The target is a GrpB family protein from an uncultured Campylobacter species.

Target sequence: MSNKLLSMSLQELWRLFPIRLVPHDPRWGEYFRQEREILRGLLQDHGEIKIHHIGSTAVRGIWAKPIVDILIECSDIAAAKQRLIEAGYLVMSEKGSRCSLNKGYTEAGFAERVFHVHLRNFGDADEIFFRDFLRANADIAERY

Starting minibinder: MTKEELEELKQKLNGMSIQELYEYAIKRFPFLAENPNAFIDFQRSFKSSEDLKELIIALAKRKS

Nothing here is measured: structures and binding outcomes alike are computational predictions.

Which direction does binding move with F31Q?

Prediction: downward. Phe31, in helix 3 of the binder, rests against the target's Asp126 and Phe130. With glutamine there, the complex cannot be modelled reliably, so its new contacts are unknown. A flexible amide is plausibly a poor substitute for a nonpolar ring beside Phe130. We keep the starting design.

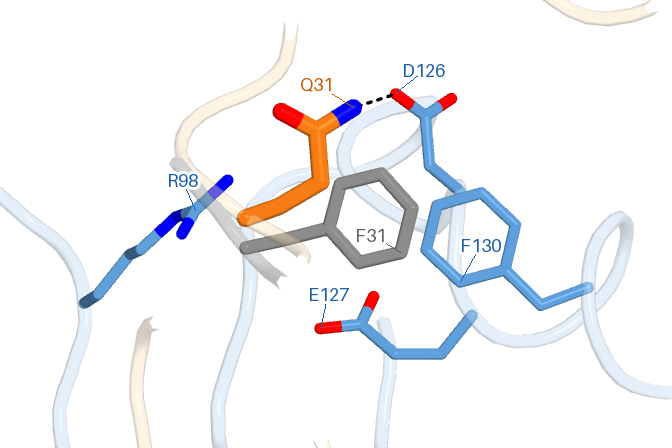
F31Q, with the old side chain in gray, the new one in orange, and target residues Arg98, Asp126, Glu127 and Phe130 in blue. Throughout, dashed lines are the polar contacts of just the one model drawn; a bond that most other predictions lack is treated as absent in the text.

Is the interaction with the target likely to be reinforced by S45Q with E54K?

Prediction: yes, likely reinforced. In binder helix 4, Ser45 only grazes the target's Ile62 and Leu134, whereas the longer Gln45 settles against Ile62. In helix 5, Lys54 keeps the contact that glutamate has with target Phe133 and adds a hydrogen bond to Asn137. Extra reach may help at either position, but the effects cannot be separated. Both mutations carry forward.

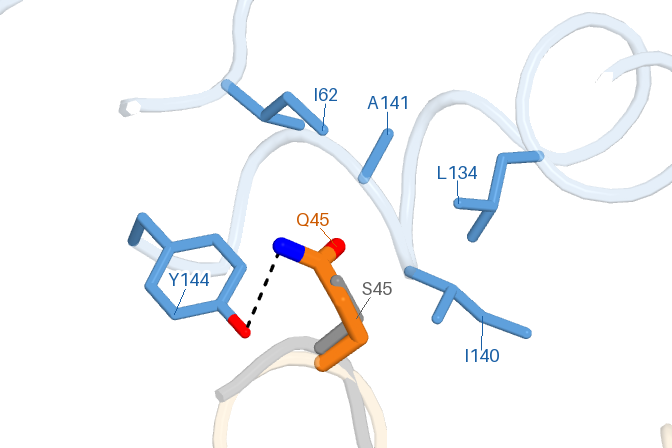
S45Q, shown with target residues Ile62, Leu134, Ile140, Ala141 and Tyr144.

Briefly, what do E34Y, R44N and Q45F together do to binding?

Prediction: they impair it. Glu34, in binder helix 3, forms salt bridges with the target's Arg98 and Arg120, while tyrosine merely leans on Arg98. In helix 4, replacing Arg44 trades contact with target Leu21 and a hydrogen bond to the Trp63 backbone for contact with Tyr144. Binder Phe45 touches Ile62 and Tyr144, and binder Asp41 gains a hydrogen bond to Ser56. These additions seem not to repay the lost polar interactions, though no single mutation can be blamed. None is kept.

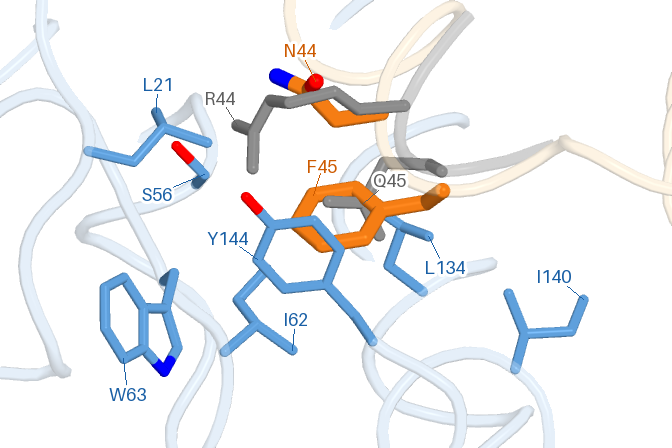
Q45F and R44N, with target residues including Leu21, Ile62, Trp63 and Tyr144.

Does D51L weaken or strengthen the binder's association with the target?

Prediction: it strengthens it. Asp51, in binder helix 5, touches the target's Ile140 and forms a salt bridge with Arg143. Leucine gives up that bridge and lies against Phe133, Asn137 and Ile140, suggesting that this patch rewards nonpolar coverage more than charge pairing. The binder also shifts: its Pro36 meets target Ile54, Asp69 and His118, its Glu34 leaves both Arg120 and the like-charged Glu127, and its Phe46 leaves Phe130. This mutant becomes the best design so far.

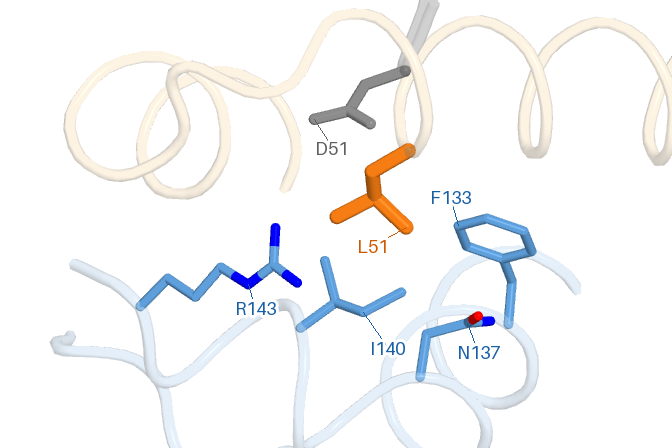
D51L, shown with target residues Phe133, Asn137, Ile140 and Arg143.

Is the R62K mutant a stronger or weaker binder than the best design so far?

Prediction: neither; it is about on par. Arg62, in binder helix 5, lies against the target's Asp126 and Phe129 and forms a salt bridge with the aspartate. Lysine retains only the Phe129 contact. Perhaps that contact and the conserved positive charge are enough. With nothing gained, Arg62 stays.

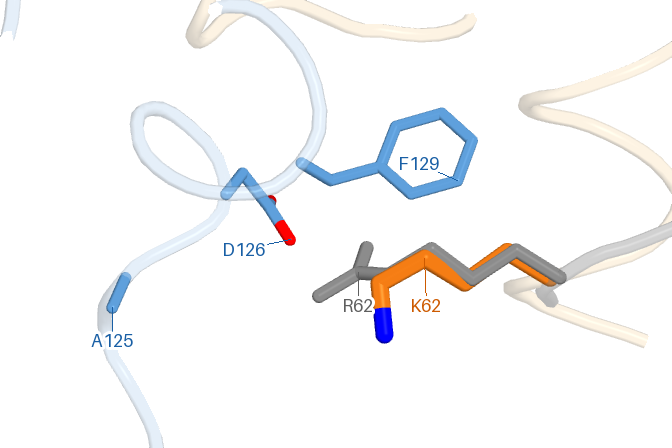
R62K, shown with target residues Ala125, Asp126 and Phe129.

Which way does binding move with K47F?

Prediction: nowhere; it stays about flat. Lys47, in the binder loop between helices 4 and 5, only brushes the target's Tyr144. Phenylalanine reaches target Leu134, but its binder neighbor Phe46 loses contact with Ala141, so gain and loss may cancel. We keep Lys47.

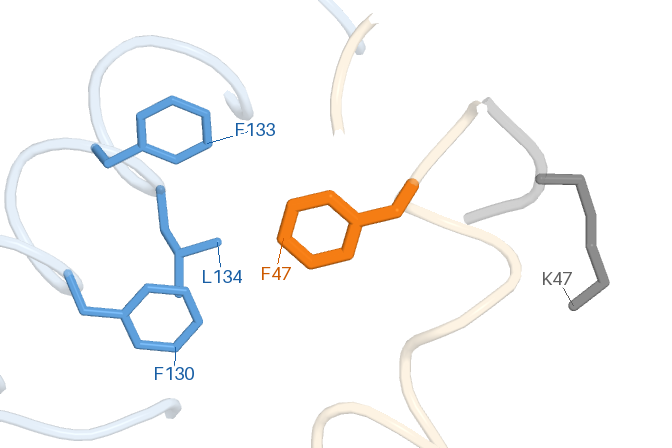
K47F, with the old binder laid onto the new pose and target residues Phe130, Phe133 and Leu134.

Is K63H likely to reinforce the interaction with the target?

Prediction: yes, it likely does. Lys63, in binder helix 5, forms a salt bridge with the target's Asp126, and histidine makes a hydrogen bond to the same residue. Its shorter, less flexible side chain may be easier to hold in place, although the contacts alone do not explain the gain. His63 joins the best design so far.

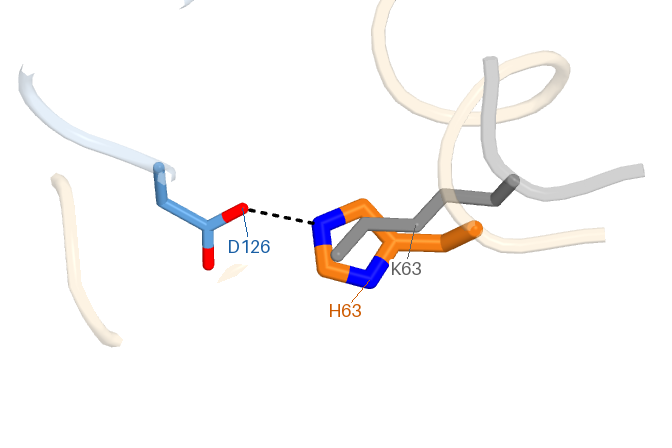
K63H, shown with target residue Asp126.

In brief, what does Q43F with S48G do to binding?

Prediction: it improves it. Neither Gln43, in binder helix 4, nor Ser48, in the following loop, has a lasting contact with the target. Phe43 now meets target Phe130, while Gly48 just skims Tyr144.

Nearby, binder Phe42 gains contact with Ile62, and binder Gln45 forms a backbone-to-backbone hydrogen bond with Tyr144. On the other hand, the binder's Ala38 leaves Gly55 and Phe130, its Asp41 leaves Leu21, and its Glu34 again approaches Glu127. The new aromatic contact, a more accommodating glycine loop, or both could account for the gain. Both mutations carry forward.

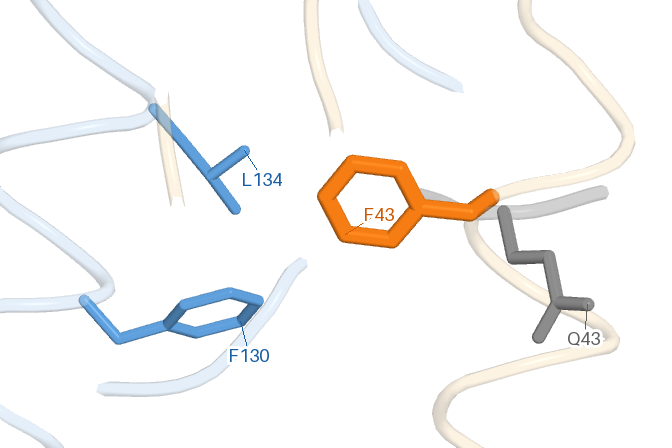
Q43F, shown with target residues Phe130 and Leu134.

Does the mutant with E34F, K47N and R62N weaken or strengthen the association?

Prediction: it weakens it greatly. In the best design so far, binder Glu34 forms salt bridges with target Arg98 and Arg120, and binder Arg62 pairs with Asp126. The binder's Lys47 by now lies along Glu142, Arg143 and Tyr144, with a salt bridge and a backbone hydrogen bond to Glu142. The mutant has no trustworthy placement on the target. Removing these charge pairs together is a likely cause, but their individual shares are unknown. We discard the mutations.

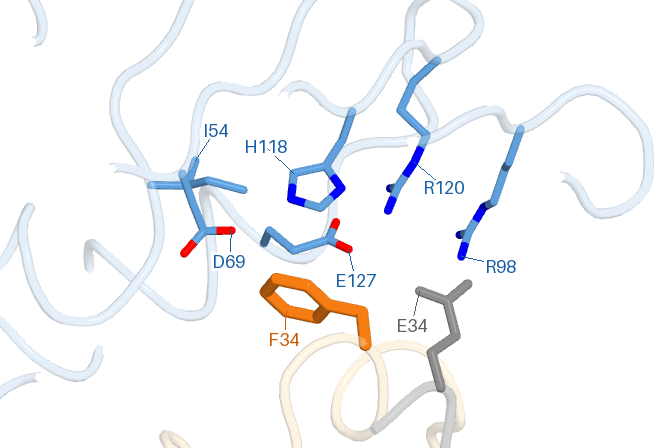
E34F, with target residues including Arg98, His118, Arg120 and Glu127.

Is the mutant with A38D and L55Q a stronger or weaker binder than the best design so far?

Prediction: weaker. Ala38, in binder helix 4, has no consistent partner, and aspartate there gains a salt bridge with target Lys65. Binder Asp41 also regains Leu21. In helix 5, Gln55 touches the target's Phe130 and Phe133 just as Leu55 does. The contacts look no poorer, so the cost may lie in burying a polar amide against aromatic rings, or in stripping water from Asp38. Neither mutation is kept.

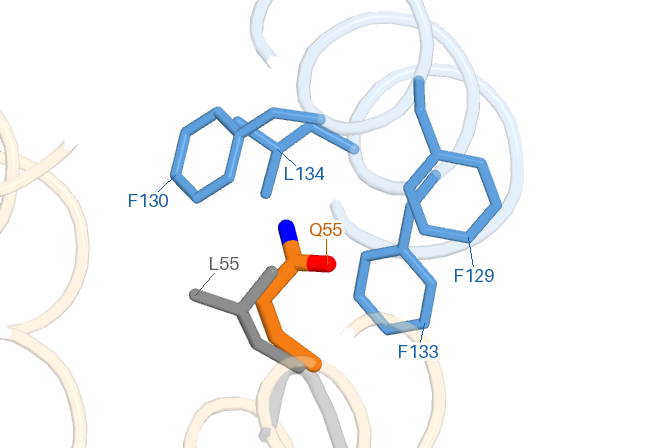
L55Q, shown with target residues Phe129, Phe130, Phe133 and Leu134.

In which direction does F31Y move binding?

Prediction: sharply downward. Binder Phe31 now sits against the target's Asp126, Glu127 and Phe130; tyrosine keeps Asp126 and Phe130 but loses Glu127. Other binder residues are affected too: Glu34 loses its salt bridge to Arg98, Phe43 leaves Phe130, and Leu51 leaves Ala141. The site apparently fits closely enough that even an added hydroxyl disturbs the surrounding interface. Phe31 stays.

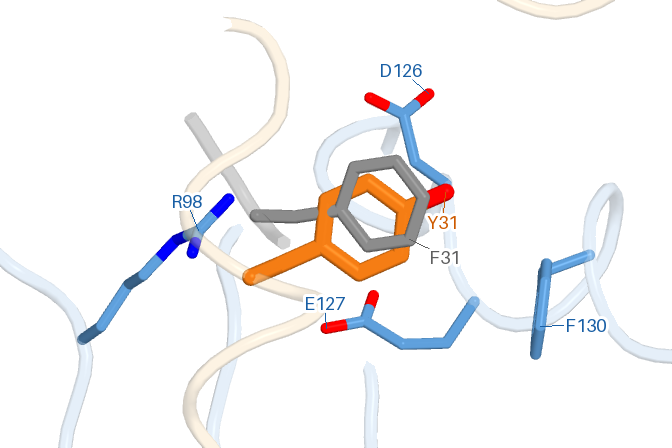
F31Y, shown with target residues Arg98, Asp126, Glu127 and Phe130.

Is the interaction likely to be reinforced by F31M, K47F and L55F together?

Prediction: no, likely undermined severely. These mutations remove the binder's ring at position 31, take away the charge that pairs with target Glu142, and put more bulk where Leu55 meets target Phe130 and Phe133. No dependable model of the complex emerges, so we cannot assign the loss. K47F alone is neutral in the earlier design, but there Lys47 has yet to engage Glu142. None of the mutations carries forward.

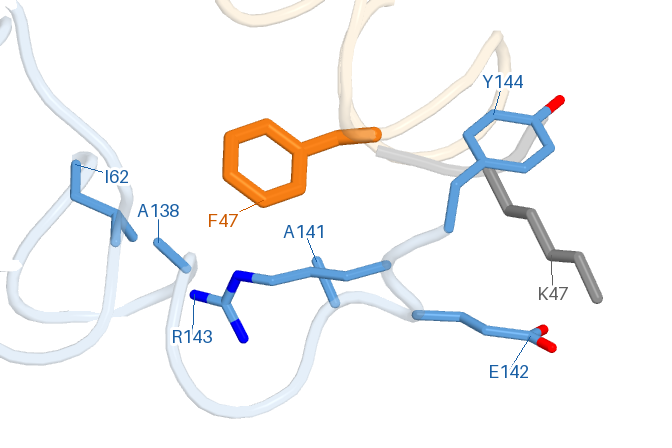
K47F, with the mutant laid onto the earlier design's pose and target residues including Glu142, Arg143 and Tyr144.

In short, how do K54L and L59W affect binding?

Prediction: they impair it badly. Both sit in binder helix 5. Leu54 still touches the target's Phe133 but cannot make lysine's hydrogen bond to Asn137. Trp59 keeps leucine's contact with target Phe129 and extends to Asp126, which loses its hydrogen bond with binder His63. The binder's Phe46 also leaves Ala138, and its Glu34 moves away from Glu127. Crowding by the indole and the missing hydrogen bonds are plausible causes. We retain Lys54 and Leu59.

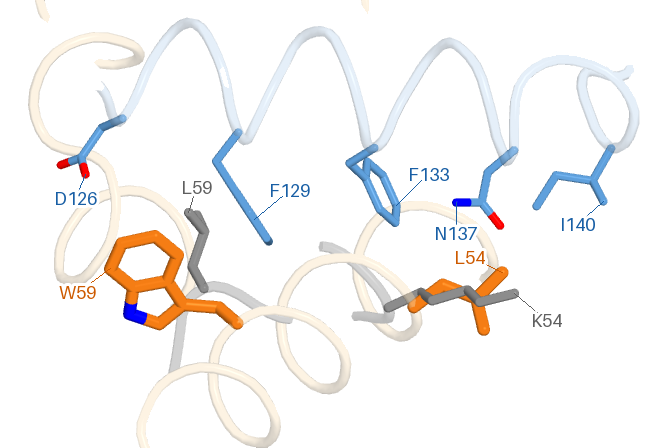
K54L and L59W, with target residues Asp126, Phe129, Phe133, Asn137 and Ile140.

Do D41N, F42L and L51F together weaken or strengthen the association?

Prediction: they strengthen it. In binder helix 4, position 41 hardly reaches target Leu21 as either aspartate or asparagine. Leu42 keeps phenylalanine's contact with target Ser56 and exchanges Ile62 and Leu134 for Phe130. In helix 5, Phe51 preserves leucine's contacts with target Phe133, Asn137 and Ala141 and adds Leu134 and Ala138. Binder Gln45 loses its backbone hydrogen bond to Tyr144. The redistributed nonpolar bulk may fit the target's helical surface better, though no mutation is tested alone. All carry forward.

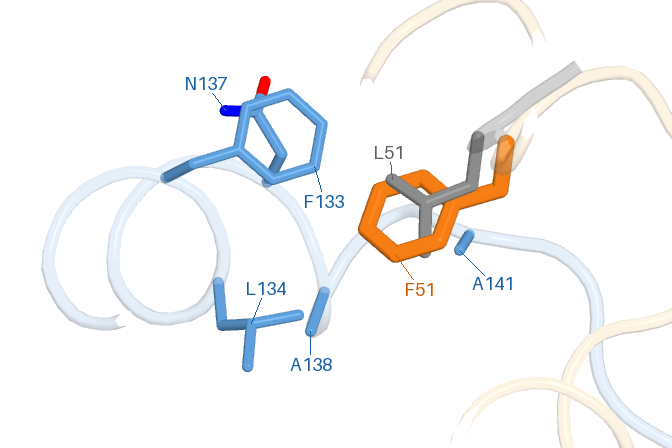
L51F, shown with target residues Phe133, Leu134, Asn137, Ala138 and Ala141.

Is the mutant with F46E and L59M a stronger or weaker binder than the best design so far?

Prediction: far weaker. Phe46, in the binder's loop, nestles among target Ile62, Ala138, Ala141 and Arg143, whereas glutamate finds no stable contact. In helix 5, Met59 keeps target Phe129 and adds Asp126. The binder shifts, bringing its Leu32 onto Phe130 and its Asn37 to Leu21 and Ser56, while its Glu34 loses the arginine salt bridges and its Leu42 leaves Ser56. Vacating a largely nonpolar pocket is a likely cause, although Met59 may contribute. Neither mutation is kept.

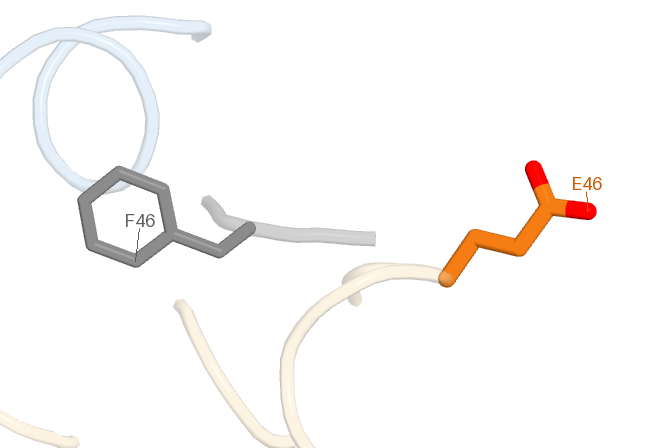
F46E, with the old binder laid onto the new pose and no target residues drawn.

Which direction does binding take with F31K?

Prediction: steeply downward. Lysine in binder helix 3 might seem suited to the target's acidic Asp126 and Glu127, but it removes the ring that lies against them and Phe130, and the mutant cannot be placed with confidence. Together with the glutamine and tyrosine results, this suggests that the site favors phenylalanine's particular shape and nonpolar character. Phe31 remains.

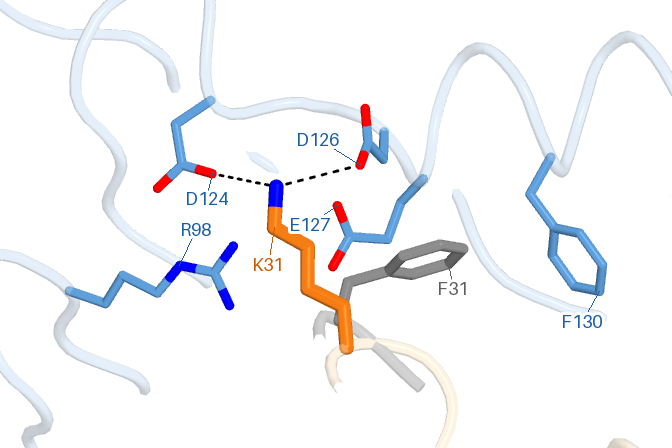
F31K, shown with target residues Arg98, Asp124, Asp126, Glu127 and Phe130.

The best design overall carries D41N, F42L, Q43F, S45Q, S48G, D51F, E54K and K63H. It is predicted to bind far better than the starting design, and its interface is modelled with confidence.

Final sequence: MTKEELEELKQKLNGMSIQELYEYAIKRFPFLAENPNAFINLFRQFKGSEFLKKLIIALAKRHS

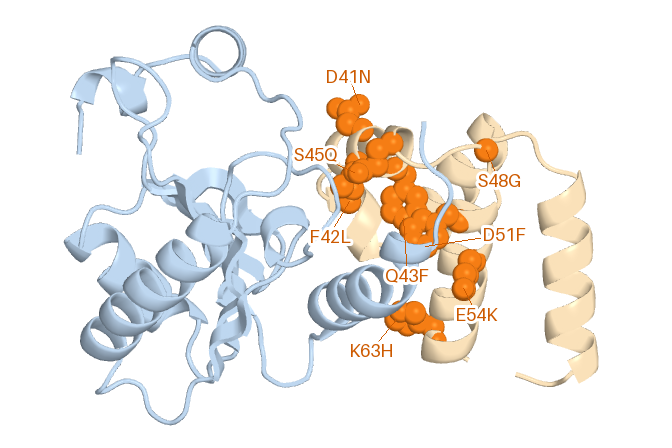
The whole final complex, with the target in pale blue, the binder in pale orange, and side chains that differ from the start as orange spheres.

What, then, does this target want from a binder? The predictions favor nonpolar coverage of its Phe129, Phe130, Phe133 and Leu134, supplied by the binder's Phe31, Leu42, Phe43, Phe51, Leu55, Ala58 and Leu59, with Phe46 filling the pocket by target Ile62. Single mutations give the clearest support to phenylalanine at binder position 31, a hydrophobic residue over aspartate at 51, and histidine over lysine at 63.

Around that core, the favored design pairs binder Glu34 with target Arg98 and Arg120, Gln45 with the Trp63 backbone, Lys47 with Glu142, Lys54 with Asn137, and Arg62 and His63 with Asp126. Lysine does about as well as arginine at 62.

The predictions argue against replacing Phe31, even with tyrosine. Less certainly, because these mutations come in groups, they disfavor stripping away the binder's charged partners, putting an acid at 46 or a polar side chain at 55, and combining a nonpolar residue at 54 with a bulky one at 59.